# Fitting a minibinder to a plant kinase

The target surface covered here runs from a leucine-bearing helical stretch, through a loop, to the edge of a beta strand. It belongs to a non-specific serine/threonine protein kinase from Lamiales, possibly just one domain of it. All structures and binding outcomes below are computed, not measured.

Target: MENKNGNMLFDSLGKLSYLENLKLQNDVFPCPPSEGKLASLPQRYKFPSKLKKLTLSDTLLDWKEMSTLGMLENLEVLKLKDNAFQGERWRPEDGGFRALKVLHIGRTELVFWDASAQHFPRLRNLFLRHCGSLQKLPPGFAEVSSLQLVDLYCTTKSAAASAREIREKKLWIQGEQGTRGNEFKLSIYPPDQ

Starting binder: MILTLALRPIDRDAGAPDVPILTDDIAELARYDEDWRDRAERILRDPGIPPGQLELVVRFSPR

The two are predicted to dock like this:
């Protein structure tokens, strides 16, 4: 997207000032892309200013490009479908994802997710689908008071165990503060993970 | 590379047909840029269609 063709596309997309929902998708038929990697995302001002939902599929971006998405001040829903990002490590920048309520991460090579509560202050729902290398969820998610749903589908045993630890710590924090919030729901499939 | 742009109802790929705005080679986008943006803006500004109900889908396909 930062190459010549991507810059032309985003110059045009940024002018759609009423656009709230955007999906960028590399076609995987007849075969998955191997050379369709984007070098980087454009700067935040090239995105539609009212953008609330972004879906990326097979875009093959490096996790470092998430810093750009974290600067999208109105972004509420982020869906990272199959192979949207590549690499084993993701550490979000401080001060990002201020409005993000829903994070969906599909198939990914991510192993180490180094984040804290301040990186996702308004996160409500987390969906992990086929994150088969992920070691654990950020333990600081227990301190994200808005987080009310974590749904793991075909992850790892260690990630599932970390999600159960988050649930237990969240219940302890809520009980100690006297703030019996809404139910925190944890769903794990397969159930014996 | 072929570029397809379509506005569609936002309902998680329920199989409703897309309303295509532009299908073109990305190298030719600049030649027709004003036309497809004008069409997209007219749809997005329609007072009968809240913009939160529409999603712009950009697909990149190999030639």
């Amino acid at each position: 997207m930062e190459n010549k063709n991507g810059n032309m596309l985003f110059d045009s997309l940024g002018k759609l000032s009423y656009l709230e929902n955007l999906k960028l998708q590399n076609d995987v038929f007849p075969c998955p892309p191997s050379e369709g990697k984007l070098a980087s995302l454009p700067q935040r001002y090239k995105f539609p200013s009212k953008l609330k939902k972004l879906t990326l599929s097979d875009t093959l971006l490096d996790w470092k490009e998430m810093s750009t998405l974290g600067m999208l001040e109105n972004l509420e829903v982020l869906k990272l479908k199959d192979n949207a990002f590549q690499g084993e490590r993701w550490r979000p920048e401080d001060g990002g994802f201020r409005a993000l309520k829903v994070l969906h991460i599909g198939r990914t090579e991510l192993v180490f997710w180094d984040a804290s509560a301040q990186h996702f202050p308004r996160l409500r729902n987390l969906f992990l689908r086929h994150c088969g290398s992920l070691q654990k969820l950020p333990p600081g998610f227990a301190e994200v008071s808005s987080l009310q749903l974590v749904d793991l589908y075909c992850t790892t045993k260690s990630a599932a165990a970390s999600a159960r630890e988050i649930r237990e710590k969240k219940l302890w924090i809520q009980g100690e503060q006297g703030t019996r919030g809404n139910e925190f729901k944890l769903s794990i499939y397969p159930p014996d993970q | 590379m072929i570029l397809t742009l379509a506005l569609r109802p936002i309902d998680r790929d329920a199989g409703a047909p897309d309303v295509p705005i532009l299908t073109d080679d990305i190298a030719e986008l600049a030649r027709y840029d004003e036309d497809w943006r004008d069409r997209a803006e007219r749809i997005l500004r329609d007072p009968g269609i809240p913009p939160g109900q529409l999603e712009l889908v950009v697909r990149f396909s190999p030639r």

The 63-residue binder meets this surface with a helix and its third strand. Each step makes replacements in the working design, the best so far, and is compared with it.

## D33->E + A40->P + L44->A + R59->S

Q: Binder D33 hydrogen-bonds to target S12, A40 and L44 rest on target L16 and L19, and R59 forms a salt bridge with target D27. What does replacing all four do?

A: Predicted affinity falls, and the step is discarded. The binder shifts, with E33 bonding to the backbone of target S17 through L19 and S59 to target Q25. Losing the salt bridge and the leucine contacts at 40 and 44 may outweigh these gains.

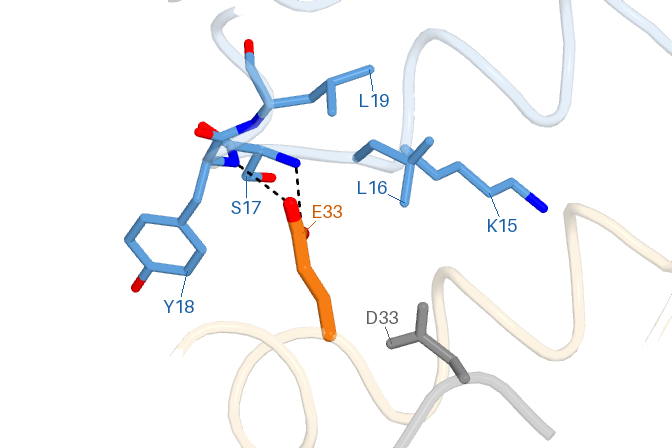
D33->E near target K15 through L19, with the old binder overlaid on the new pose, the old side chain gray, the new orange and target residues blue. Dashes in these pictures mark polar contacts in a single prediction; the description keeps to bonds found in a majority of the models.

## I26->L + R37->E + L54->R + E55->R

Q: Binder I26 touches target N5, R37 touches target S12 and K15, and L54 and E55 meet target N21, with E55 also against K23. How does this set fare?

A: It ranks far lower and is dropped. E37 removes a like-charge pairing with target K15, but R55 creates one with target K23, and R54 loses the backbone bond to N21. Disturbed strand pairing is a plausible cause.

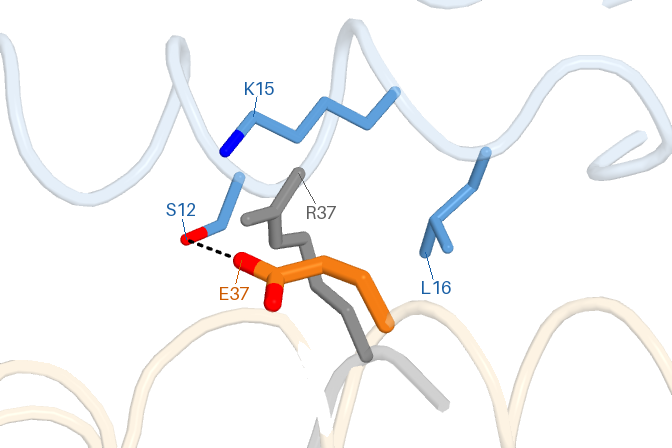
R37->E beside target S12, K15 and L16.

## W36->E + V58->R

Q: Binder W36 lies against target S12 and L16. V58 touches target L9 and L24 while pairing with the backbone of K23 and Q25. What happens with charges here?

A: The pair is predicted to impair binding severely, and no reliable pose emerges. Burying charge among leucines is probably costly, though either replacement could be responsible. Neither stays.

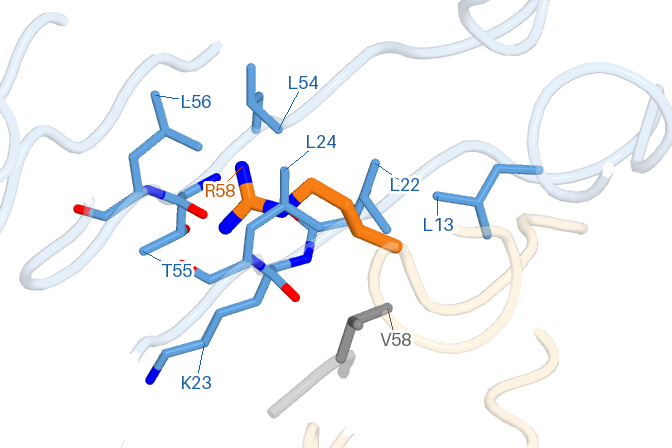
V58->R overlaid on the earlier pose, near target L13, L22, K23 and L24.

## L29->F + A30->P

Q: Binder L29 and A30 only graze target M8, and L29 also brushes L9. What do two ring-shaped side chains change?

A: Predicted affinity rises, making this the working design. F29 settles against target M8 and L9, and P30 against M8. Fuller coverage of this greasy patch likely explains the gain.

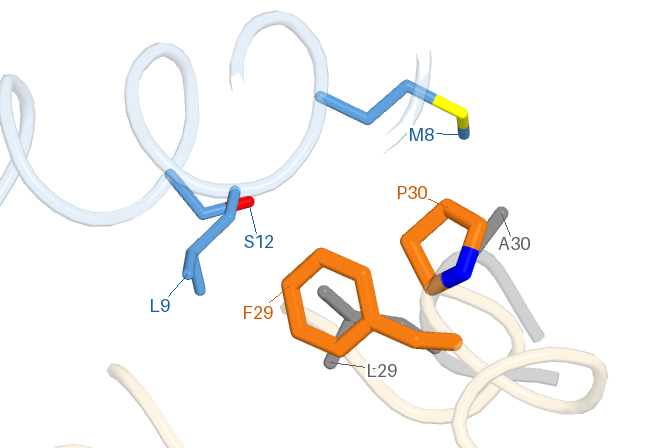
L29->F + A30->P beside target M8, L9 and S12.

## I10->V + D24->V + D33->A + E34->R

Q: Binder I10 touches target N21 and D33 bonds to target S12, while D24 and E34 have no lasting target contact. What is the combined effect?

A: The set is expected to help, and all four carry forward. V10 still touches target N21, A33 gives up its hydrogen bond, and binder G52 gains a backbone bond to target E20. Three acidic residues are gone, but the contacts don't clearly explain the gain.

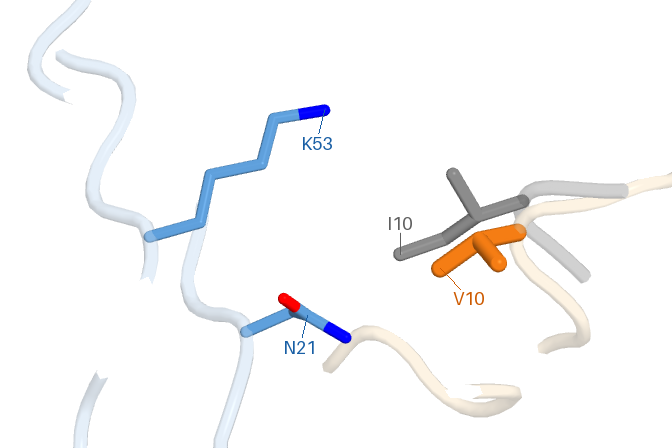
I10->V beside target N21 and K53.

## Q53->A

Q: Binder Q53 sits in a loop without a steady target partner. Does trimming it matter?

A: Predicted affinity holds level, so Q53 stays. Alanine finds no partner either, suggesting this side chain contributes little.

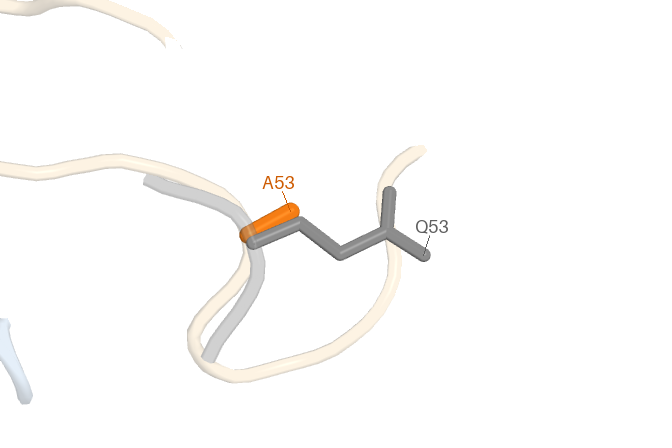
Q53->A, with no target residue close enough to draw.

## R39->E

Q: Binder R39, on the helix, makes no consistent target contact. What does reversing its charge do?

A: The variant ranks about the same and is not adopted. E39 also stays clear of the target, which probably makes its charge unimportant.

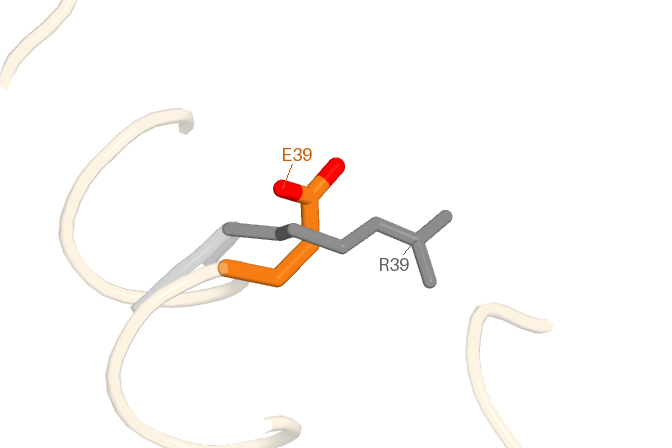
R39->E, with no target residue near enough to show.

## L54->R + L56->K

Q: Binder L54 bonds through its backbone to target N21. L56 lies on target L19 and L22 and pairs with the backbone of N21 and K23. How do basic side chains compare?

A: Predicted affinity falls sharply, and the leucines remain. The binder moves, R54 loses contact and K56 only skims target N21. Lysine seems a poor match for the nonpolar site, although R54 may share the blame.

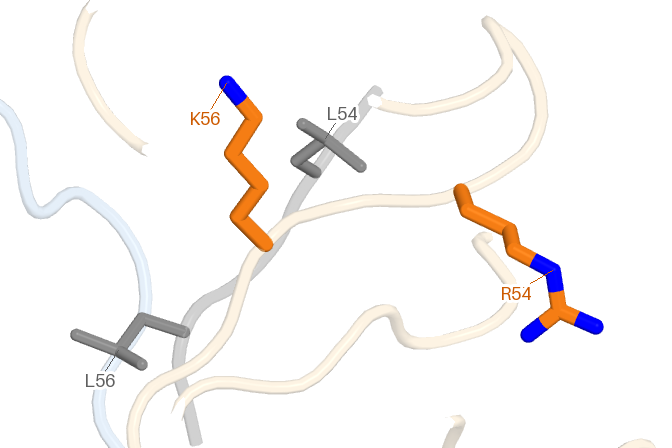
L54->R + L56->K, with the old binder overlaid on the new pose and no target residue within drawing range.

## V10->I + P30->A

Q: Binder V10 touches target N21, and P30 touches target M8. What if both revert?

A: No real change in binding is predicted, and the working design stands. I10 and A30 keep those contacts. This hints that the earlier gains owe more to F29 and to the replacements at 24, 33 or 34.

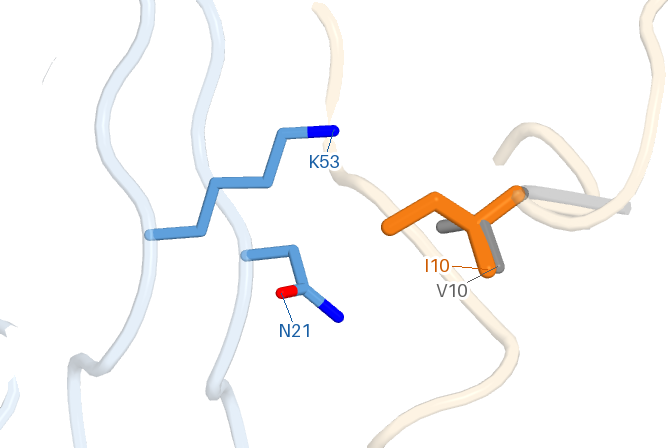
V10->I beside target N21 and K53.

## I26->T + R45->G + L56->N + R59->F

Q: Binder I26 currently has no stable partner, R45 leans on target Y18, L56 covers target L19 and L22, and R59 meets target Q25 and D27. Where does this combination rank?

A: Far lower, with no dependable pose, so it is set aside. Polar N56 among leucines, helix-loosening G45 and the removal of the salt bridge to target D27 could each contribute.

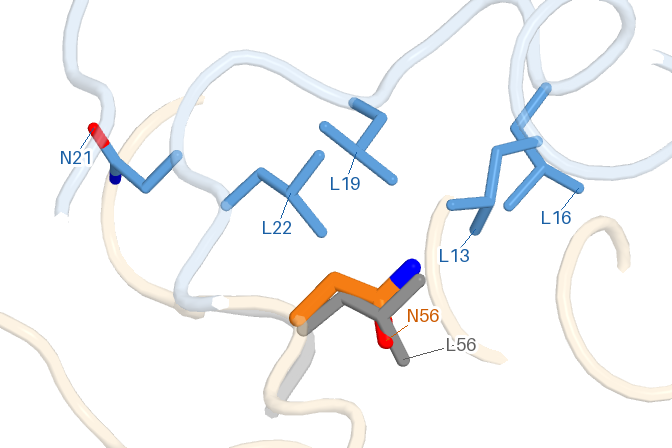
L56->N near target L13, L16, L19, N21 and L22.

## P51->N + L56->Y

Q: Binder P51 rests on target Y18 and E20, and L56 on target L19 and L22. What do asparagine and tyrosine bring?

A: They are expected to hurt considerably and are not kept. N51 adds hydrogen bonds to target Y18 and N21. Y56 preserves strand pairing but trades target L22 for L16, while binder G52 loses its bond to N21. Tyrosine may fit poorly, or losing proline may loosen the loop.

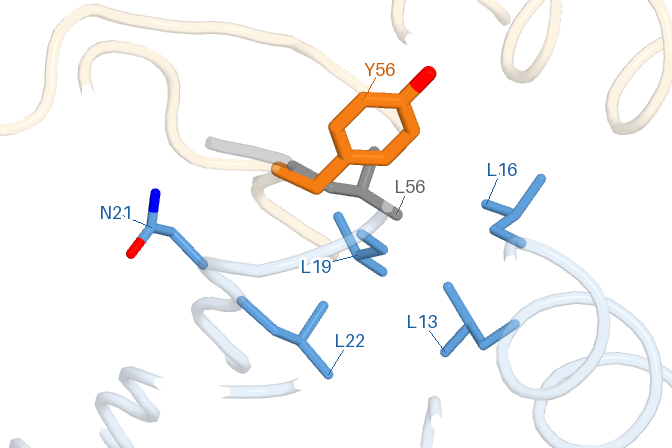
L56->Y near target L13, L16, L19, N21 and L22.

## A40->V

Q: Binder A40 is only just within reach of target L16. Does a larger side chain make a difference?

A: The ranking hardly moves, so alanine stays. V40 reaches target L16, but binder L44 loses its contact with it, perhaps an even exchange.

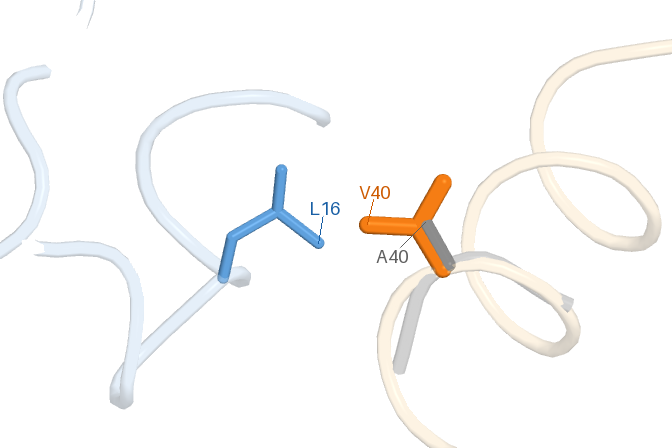
A40->V beside target L16.

## D38->R

Q: Binder D38 is a helix residue with no regular target contact. What follows from making it positive?

A: Predicted affinity is essentially unchanged, and D38 remains. R38 does not engage the target either, the likely reason.

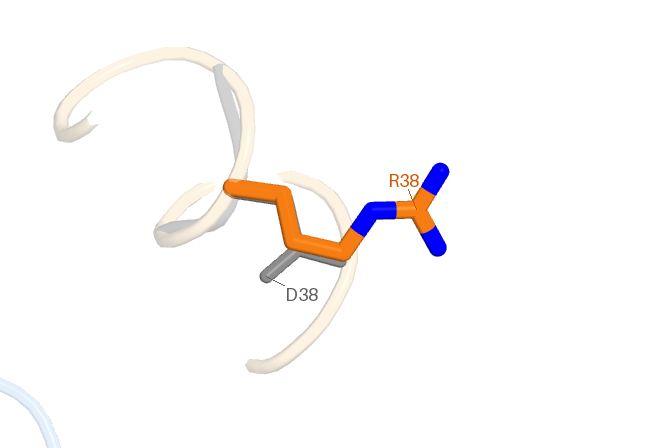
D38->R, with no target residue close enough to appear.

## W36->M

Q: Binder W36 now lies against target L13 and L16. How does a slimmer, flexible side chain fare?

A: It is predicted to improve binding and joins the working design. M36 touches target S12, binder R37 and A40 close onto target L16, and E41 bonds to the backbone of target S17. Shedding bulk while staying nonpolar may let the helix seat better.

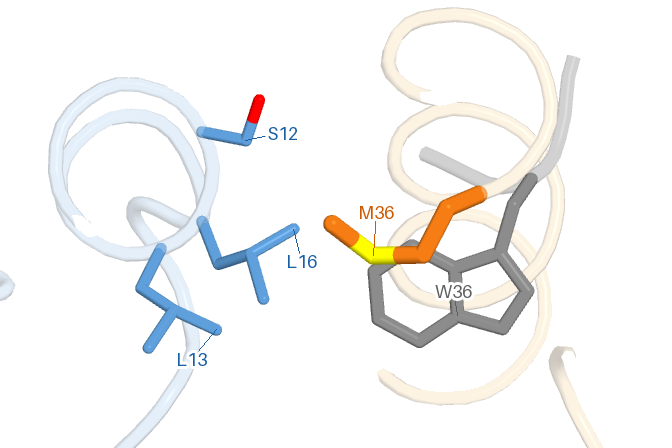
W36->M beside target S12, L13 and L16.

## A40->V alongside M36

Q: With M36 present, binder A40 sits against target L16. What does valine do in this setting?

A: It ranks about level and is not retained. V40 keeps that contact and binder E41 gains contacts with target S17 and Y18, but M36 leaves target S12. Either small side chain seems adequate.

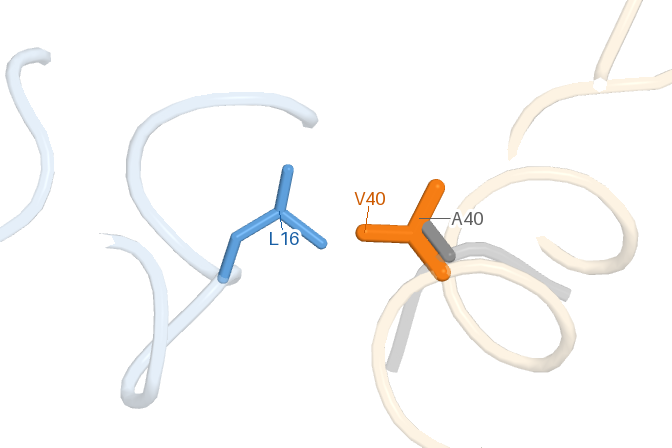
A40->V next to target L16.

## What this target wants

The best design carries I10->V + D24->V + L29->F + A30->P + D33->A + E34->R + W36->M. It ranks far higher than the start, with a confidently predicted interface.

Final binder: MILTLALRPVDRDAGAPDVPILTVDIAEFPRYARDMRDRAERILRDPGIPPGQLELVVRFSPR

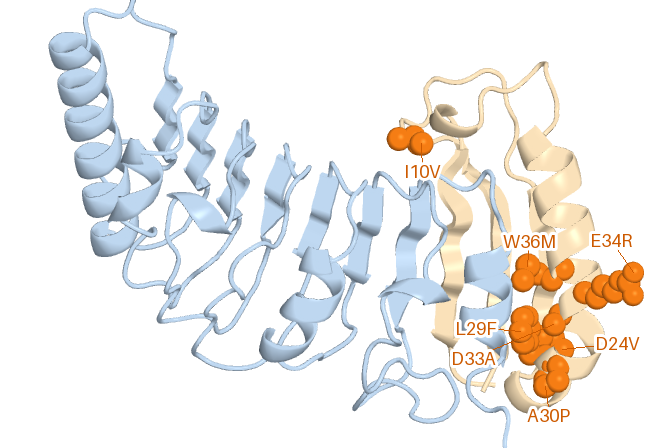
The final complex, with the target pale blue, the binder pale orange and side chains that differ from the start as orange spheres.

The predictions favor a binder strand paired with the backbone of target N21 through D27, with nonpolar side chains facing the leucines. Binder L56 covers target L19 and L22, V58 covers L13 and L24, and F60 reaches L9 and L38. Binder R59 adds a salt bridge to target D27.

On the helix, they favor phenylalanine at 29 over target M8 and L9, methionine over tryptophan at 36, and alanine or valine at 40 against target L16, with L44 left on target L19. Binder positions 38, 39 and 53 appear tolerant.

The models argue against charge at binder 36, 54 or 58, a positive residue at 55 beside target K23, proline at 40, and lysine, asparagine or tyrosine at 56. Each appears only alongside other replacements, so these cautions remain inferences.